The target is a bacterial WYL domain-containing protein: MKRIGEYYRETVMSLPKKERELREFEHISDELTIERDLFGWQLYSDKKYIECRSEEEARYLRVFFSMGLNEIYVPKNDEYLKSILPELEKLKKRTDEIIDDYLYGILSRKKRAQIRHAVYMEITAQET

The starting nanobody, numbered straight along its chain, was: EVQLVESGGGLVQAGGSLRLSCVASGITISNDLMAWYRQPPGNERDWVATISSSYIFYADSVKGRFTVSRDNAKNTLYLQMNSLEPEDTATYYCWDFDNNIWGQGTLVTVSS

Every structure and binding change described here came from computation, and none was observed in an experiment.

## Step 1: Leu33 to Val

The Leu33 to Val variant was predicted to bind less avidly than the starting design. The mutation shortened a hydrophobic side chain in CDR1. Neither version could be placed reliably on the target, so there were no contacts to explain the difference.

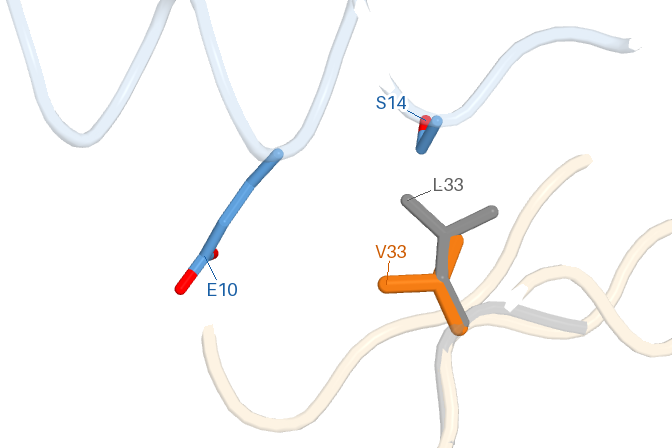
Leu33 to Val near target Glu10 and Ser14, with the old binder overlaid on the new pose (old side chain gray, new orange, target residues blue). Dashes in these pictures mark polar contacts in a single prediction; some don't hold up in repeat predictions, and the text doesn't count them.

## Step 2: Phe97 to Leu

When Phe97 to Leu was introduced, the modelled complex was weaker. This CDR3 position stayed hydrophobic but lost its aromatic ring. The binding geometry remained uncertain, and the starting design stayed in place.

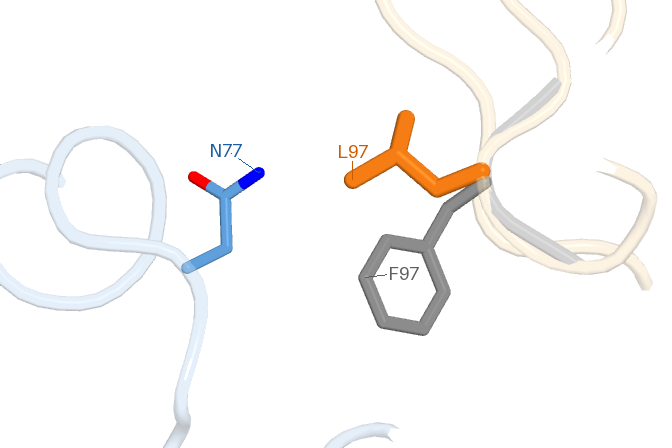
Phe97 to Leu near target Asn77, with the old binder overlaid on the new pose.

## Step 3: Phe97 to His

With Phe97 to His engineered in, the target was expected to find the nanobody a looser partner. Histidine offered a smaller, more polar ring, but again no dependable pose emerged to interpret.

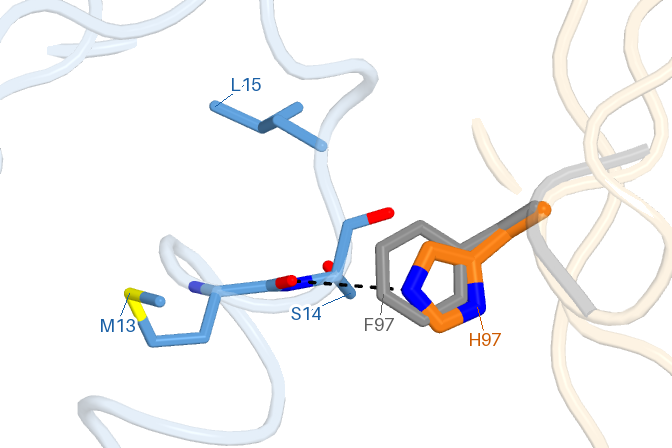
Phe97 to His near target Met13, Ser14 and Leu15, with the old binder overlaid on the new pose.

## Step 4: Asp98 to Gln

Put simply, Asp98 to Gln made the binder stick less tightly in the prediction. It removed a negative charge from CDR3, though without a settled pose I couldn't say what that charge had faced.

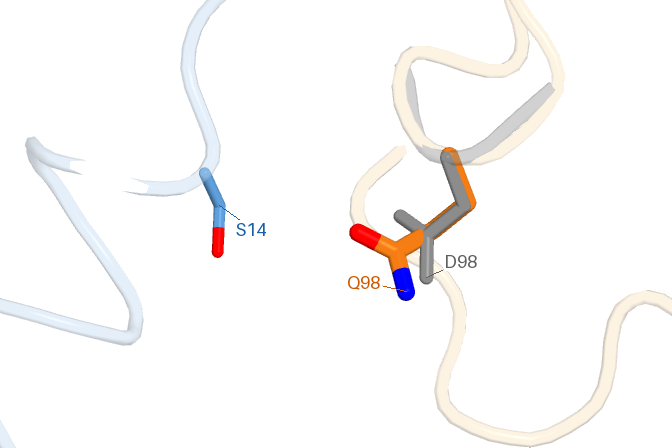
Asp98 to Gln near target Ser14, with the old binder overlaid on the new pose.

## Step 5: Leu33 to Tyr and Asn100 to Asp

Leu33 to Tyr with Asn100 to Asp was a predicted setback. The pair put an aromatic ring in CDR1 and an acid in CDR3. The placement was still unreliable, and neither mutation could be blamed individually.

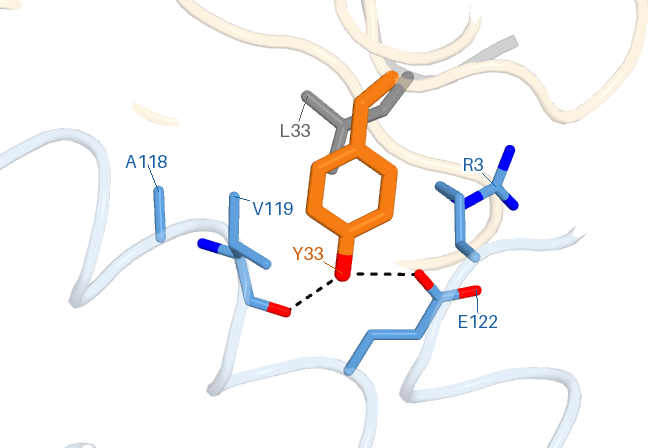
Leu33 to Tyr with target Arg3, Ala118, Val119 and Glu122.

## Step 6: Leu33 to Arg and Tyr55 to Asn

Against the starting design, Leu33 to Arg with Tyr55 to Asn was predicted to leave a poorer binder. CDR1 gained a positive charge and CDR2 lost a ring, with no trustworthy contacts to show which mattered. None of the mutations to this point was kept.

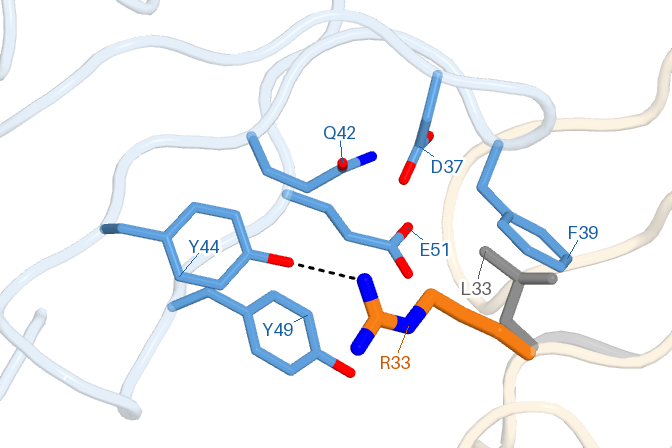
Leu33 to Arg near target Phe39, Tyr44, Tyr49 and Glu51, with the old binder overlaid on the new pose.

## Step 7: Phe57 to Glu

The Phe57 to Glu variant was predicted to bind more avidly than the starting design. The nanobody now took up a well-defined pose, in which Glu57 of CDR2 hydrogen-bonded to His117 on a target helix. A carboxylate can accept a hydrogen bond from histidine, as phenylalanine's ring cannot readily do, and this may have helped fix the orientation. The variant became the best design so far.

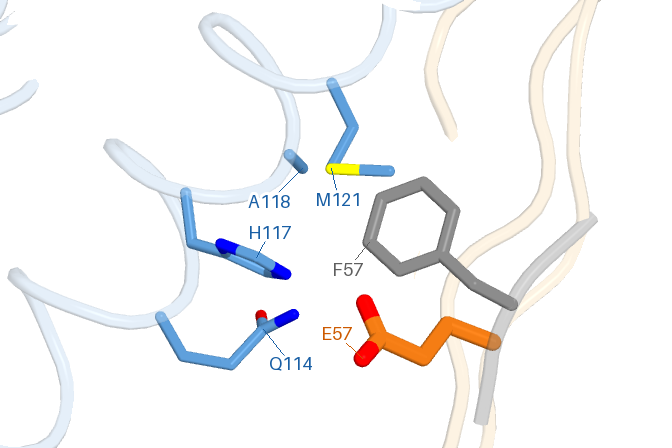
Phe57 to Glu with target Gln114, His117, Ala118 and Met121.

## Step 8: Phe97 to His

When Phe97 to His was introduced on this new background, the modelled complex was much weaker. The binder's Phe97 had nestled against target Thr95, Ile98, Ile115 and Val119, as well as Arg3. With histidine, the defined pose disappeared. That largely hydrophobic patch probably suited a polar ring badly, since burying its nitrogens without partners is costly.

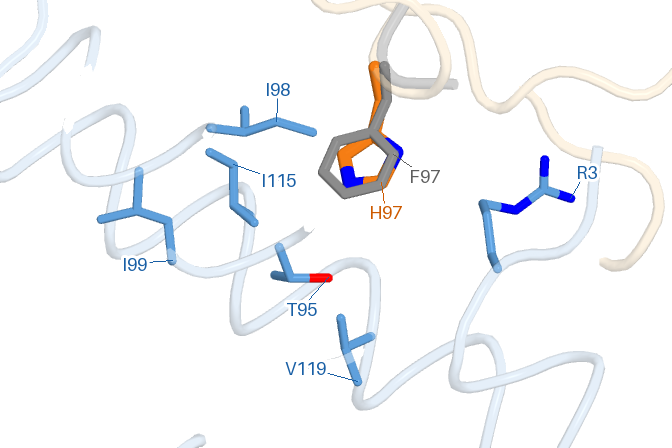
Phe97 to His with target Arg3, Thr95, Ile98, Ile99, Ile115 and Val119.

## Step 9: Asn100 to Thr

With Asn100 to Thr engineered in, the target was expected to find the nanobody a tighter partner. Both side chains at this CDR3 position lay against the target's helical Ile98 and Tyr102, so the contacts alone didn't explain the gain. Threonine's methyl group may have matched those neighbors better than an amide did. Thr100 was carried forward alongside Glu57.

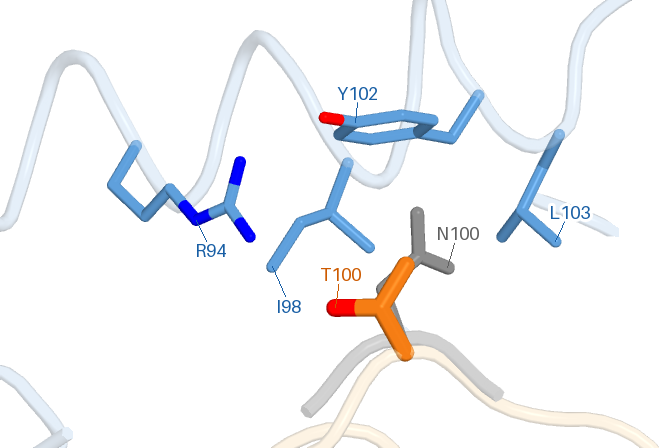
Asn100 to Thr with target Arg94, Ile98, Tyr102 and Leu103.

## Step 10: Phe97 to Leu and Thr100 to Asn

Phe97 to Leu with Thr100 to Asn made the binder stick far less tightly in the prediction, and it no longer had a reliable pose. Because the step 7 design had docked convincingly with Asn100, that loss pointed to Leu97. Taken with the histidine result, it suggested that the target's hydrophobic patch needed a side chain both nonpolar and as broad as phenylalanine.

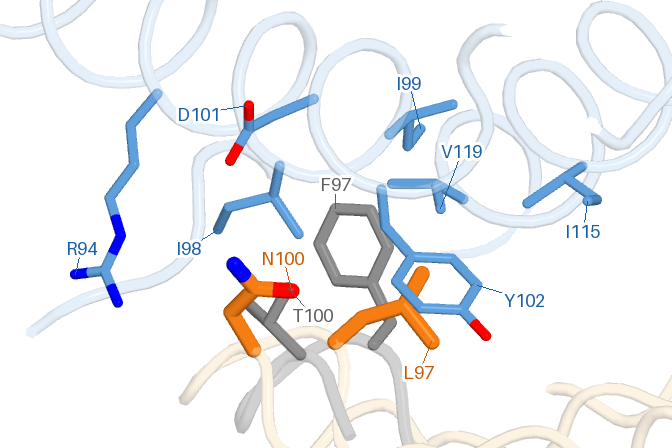
Phe97 to Leu and Thr100 to Asn with target Ile98, Ile99, Tyr102, Ile115 and Val119.

## Step 11: Ser52 to Tyr

Ser52 to Tyr was a large predicted setback. In CDR2, Ser52 had sat against the target's Glu122 and hydrogen-bonded to it, whereas the tyrosine variant couldn't be docked with any certainty. Tyrosine also has a hydroxyl, but at the far end of a bulky ring that probably didn't fit such close quarters.

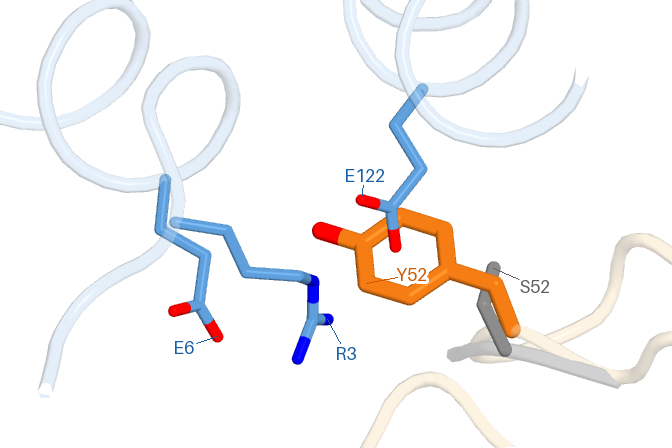
Ser52 to Tyr near target Arg3, Glu6 and Glu122, with the variant overlaid on the earlier design's pose.

## Step 12: Asp98 to Glu

Against the best design so far, Asp98 to Glu was predicted to leave a poorer binder. The binder's Asp98 had rested against target Arg3 and formed a salt bridge with it, while lying close to the like-charged Glu6. Glutamate kept all of this and also reached target Met1.

The framework contacts shifted, though. Binder Glu44 traded a hydrogen bond to target Ser108 for a salt bridge with Lys111, and binder Arg45 and Trp102 came away from target Leu107 and Leu103, respectively. The extra methylene may have nudged the whole nanobody out of position.

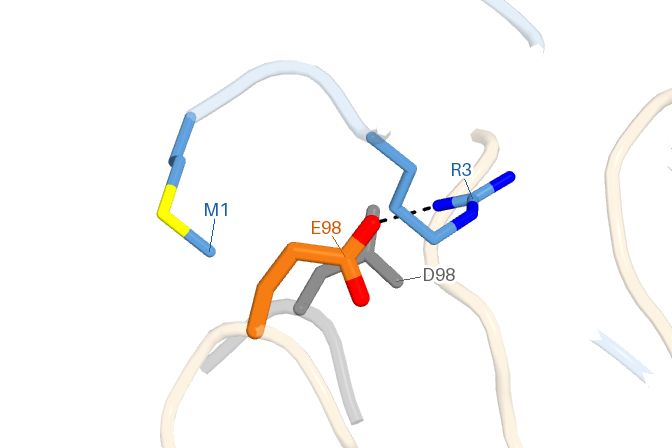
Asp98 to Glu with target Met1 and Arg3.

## Step 13: Asp32 to Ile

The Asp32 to Ile variant was predicted to bind far less avidly than the best design so far. Either residue at this CDR1 position only grazed target Arg3, so direct contacts explained little. Elsewhere, binder Arg45 and Trp102 again lost target Leu107 and Leu103, and binder Asp98 moved away from target Glu6. Aspartate might have been shaping the loop, or helping attract Arg3 from a distance.

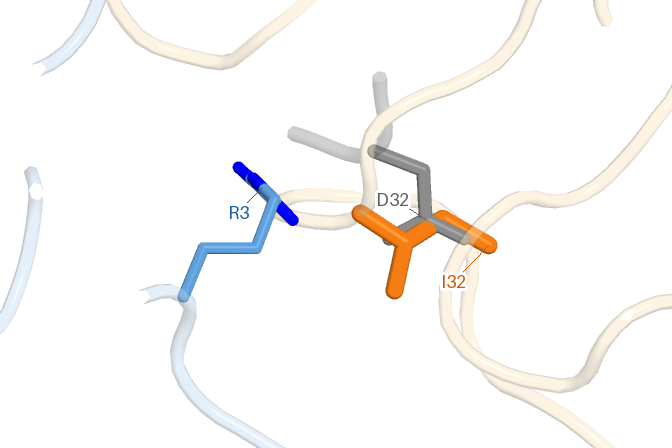
Asp32 to Ile with target Arg3.

## Step 14: Asp98 to Gln

When Asp98 to Gln was introduced into the best design so far, the modelled complex was weaker. Glutamine still leaned on target Arg3, but an ordinary hydrogen bond replaced the salt bridge. Removing the like-charge pairing with target Glu6 apparently didn't compensate. Since glutamate had also fallen short, both the charge and the short reach of aspartate seemed to matter.

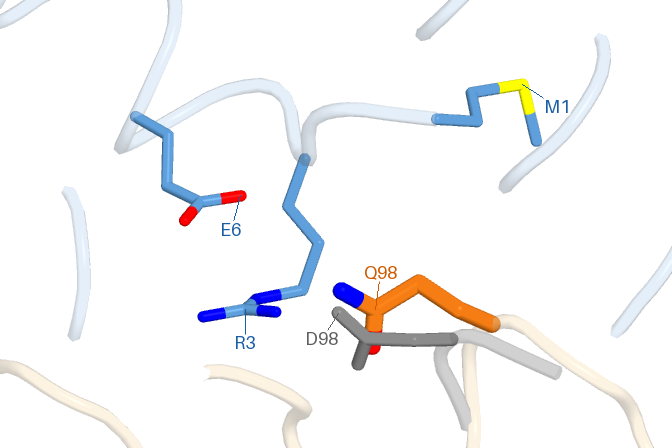
Asp98 to Gln with target Met1, Arg3 and Glu6.

## Step 15: Asp98 to Trp and Thr100 to His

With Asp98 to Trp and Thr100 to His engineered in, the target was expected to find the nanobody a much looser partner. Trp98 spread over target Arg3, Ile98 and Val119 but gave up the salt bridge. His100 left target Ile98 and Tyr102 to lie against Arg94 and hydrogen-bond with it.

Binder Leu33, Tyr37 and Glu44 also lost contacts with target Arg3, Ile115 and Ser108, respectively. The two larger side chains plausibly disturbed the wider fit, although their effects couldn't be separated.

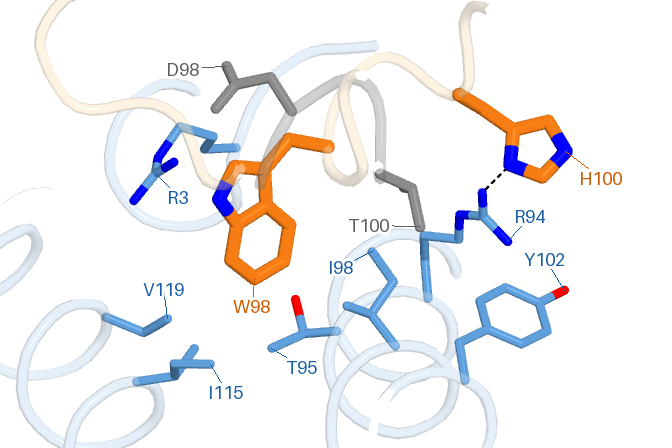
Asp98 to Trp and Thr100 to His with target Arg3, Arg94, Ile98, Tyr102 and Val119.

## Step 16: Tyr55 to Glu

Tyr55 to Glu made the binder stick far less tightly in the prediction. The CDR2 tyrosine had covered target Ala118 and Met121, and with glutamate the pose became uncertain. A negative charge was probably unwelcome beside those nonpolar residues, especially with the target's Glu122 next along the helix.

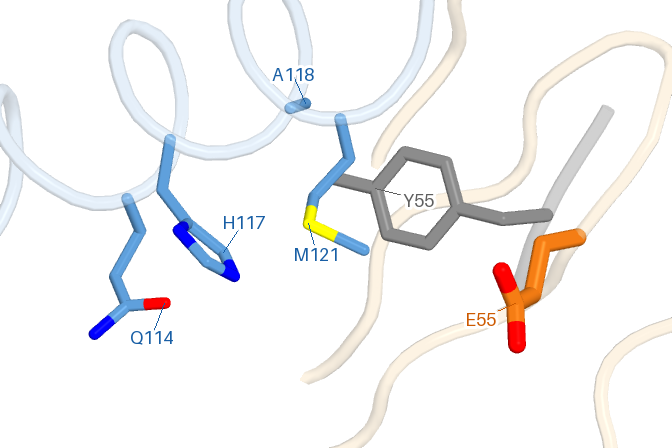
Tyr55 to Glu near target Gln114, His117, Ala118 and Met121, with the variant overlaid on the earlier design's pose.

## Step 17: Asn31 to Arg

Asn31 to Arg was a predicted improvement. This CDR1 position kept its backbone hydrogen bond to target Arg3, and the long, positive side chain added a salt bridge with target Glu6. That new pairing was the likeliest source of the gain. Arg31 joined Glu57 and Thr100 in the best design so far.

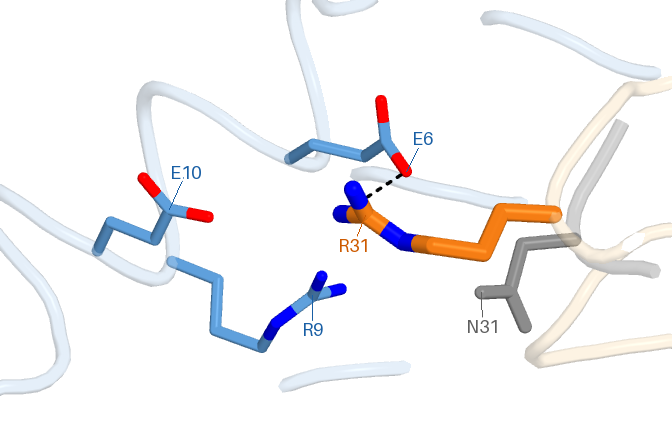
Asn31 to Arg with target Glu6, Arg9 and Glu10.

## Step 18: Tyr55 to Asn and Ile101 to Val

Against the best design so far, Tyr55 to Asn with Ile101 to Val was predicted to leave a better binder. Asn55 gave up the contact with target Ala118 and only brushed Met121. In CDR3, Val101 lightly touched target Tyr102, where isoleucine had made no consistent contact.

Meanwhile, binder Ser53 gained a hydrogen bond to target Glu122, perhaps because a smaller neighbor let CDR2 settle closer. Neither mutation could take the credit alone, and both were kept. The ring at 55 was evidently dispensable here, which suggested that glutamate's charge had been the trouble in step 16.

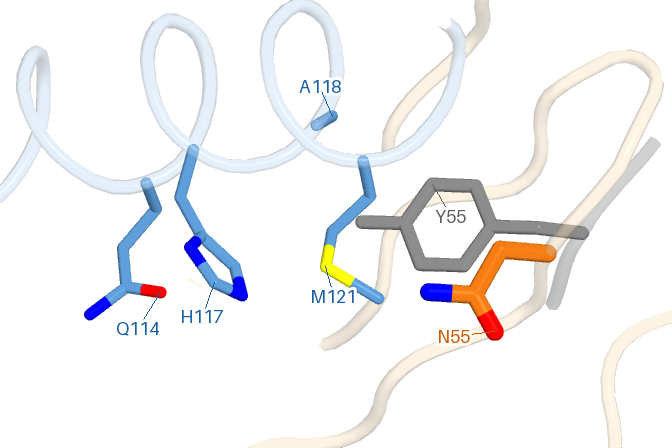
Tyr55 to Asn with target Gln114, His117, Ala118 and Met121.

## Step 19: Asp32 to Gln

The Asp32 to Gln variant was predicted to bind far less avidly than the best design so far. Like aspartate, glutamine made only glancing contact with target Arg3, so any explanation had to be indirect. Binder Tyr37 lost its hydrogen bond to the backbone of target Lys111, while binder Asp46 came to rest against that lysine. Binder Trp102 exchanged packing against target Tyr102 for a hydrogen bond, and binder Asp98 drew away from target Glu6.

With both a polar and a nonpolar replacement faring badly, aspartate's charge or shape seemed to support the overall pose, and it stayed.

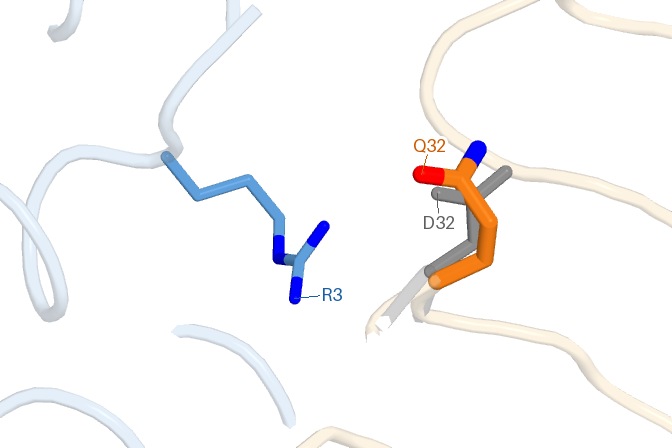
Asp32 to Gln with target Arg3.

## What the predictions favored

The best design overall came from step 18 and carried Asn31 to Arg, Tyr55 to Asn, Phe57 to Glu, Asn100 to Thr and Ile101 to Val. It had a well-defined modelled interface and was predicted to bind far better than the starting nanobody.

Its sequence was: EVQLVESGGGLVQAGGSLRLSCVASGITISRDLMAWYRQPPGNERDWVATISSSNIEYADSVKGRFTVSRDNAKNTLYLQMNSLEPEDTATYYCWDFDNTVWGQGTLVTVSS

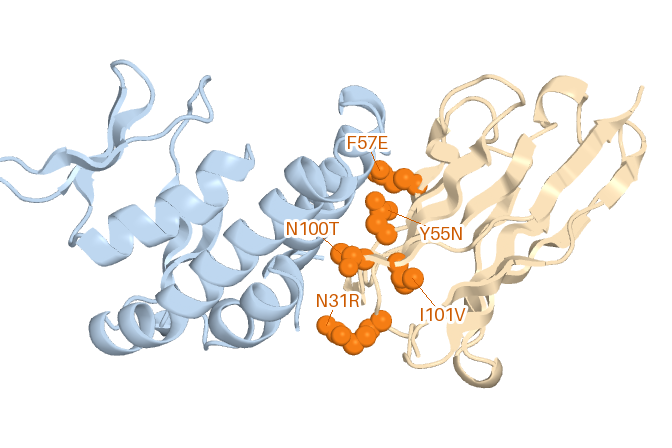
The whole final complex, with the target pale blue, the binder pale orange and side chains that differ from the start as orange spheres.

The predictions favored a hydrophobic center, with binder Phe97 against target Ile98, Ile99, Ile115 and Val119. Binder Leu33 met target Ala118 and Val119, and a compact Thr100 suited target Ile98 and Tyr102. Binder Trp95, Trp102, Tyr37 and Arg45 extended the interface across target Tyr102, Leu103, Ile106, Leu107 and Ile115, though those four were never mutated.

Around that center, the predictions favored matched polar partners: binder Asp98 for target Arg3, Arg31 for target Glu6, Glu57 for target His117, and small serines at 52 and 53 for target Glu122. A neutral Asn55 worked in combination with Val101, and Asp32 was worth keeping despite its minimal contact.

The changes to avoid, by the same predictions, were a smaller or more polar residue at binder position 97, bulk at 52, an acid at 55, a longer or uncharged side chain at 98, and loss of the aspartate at 32.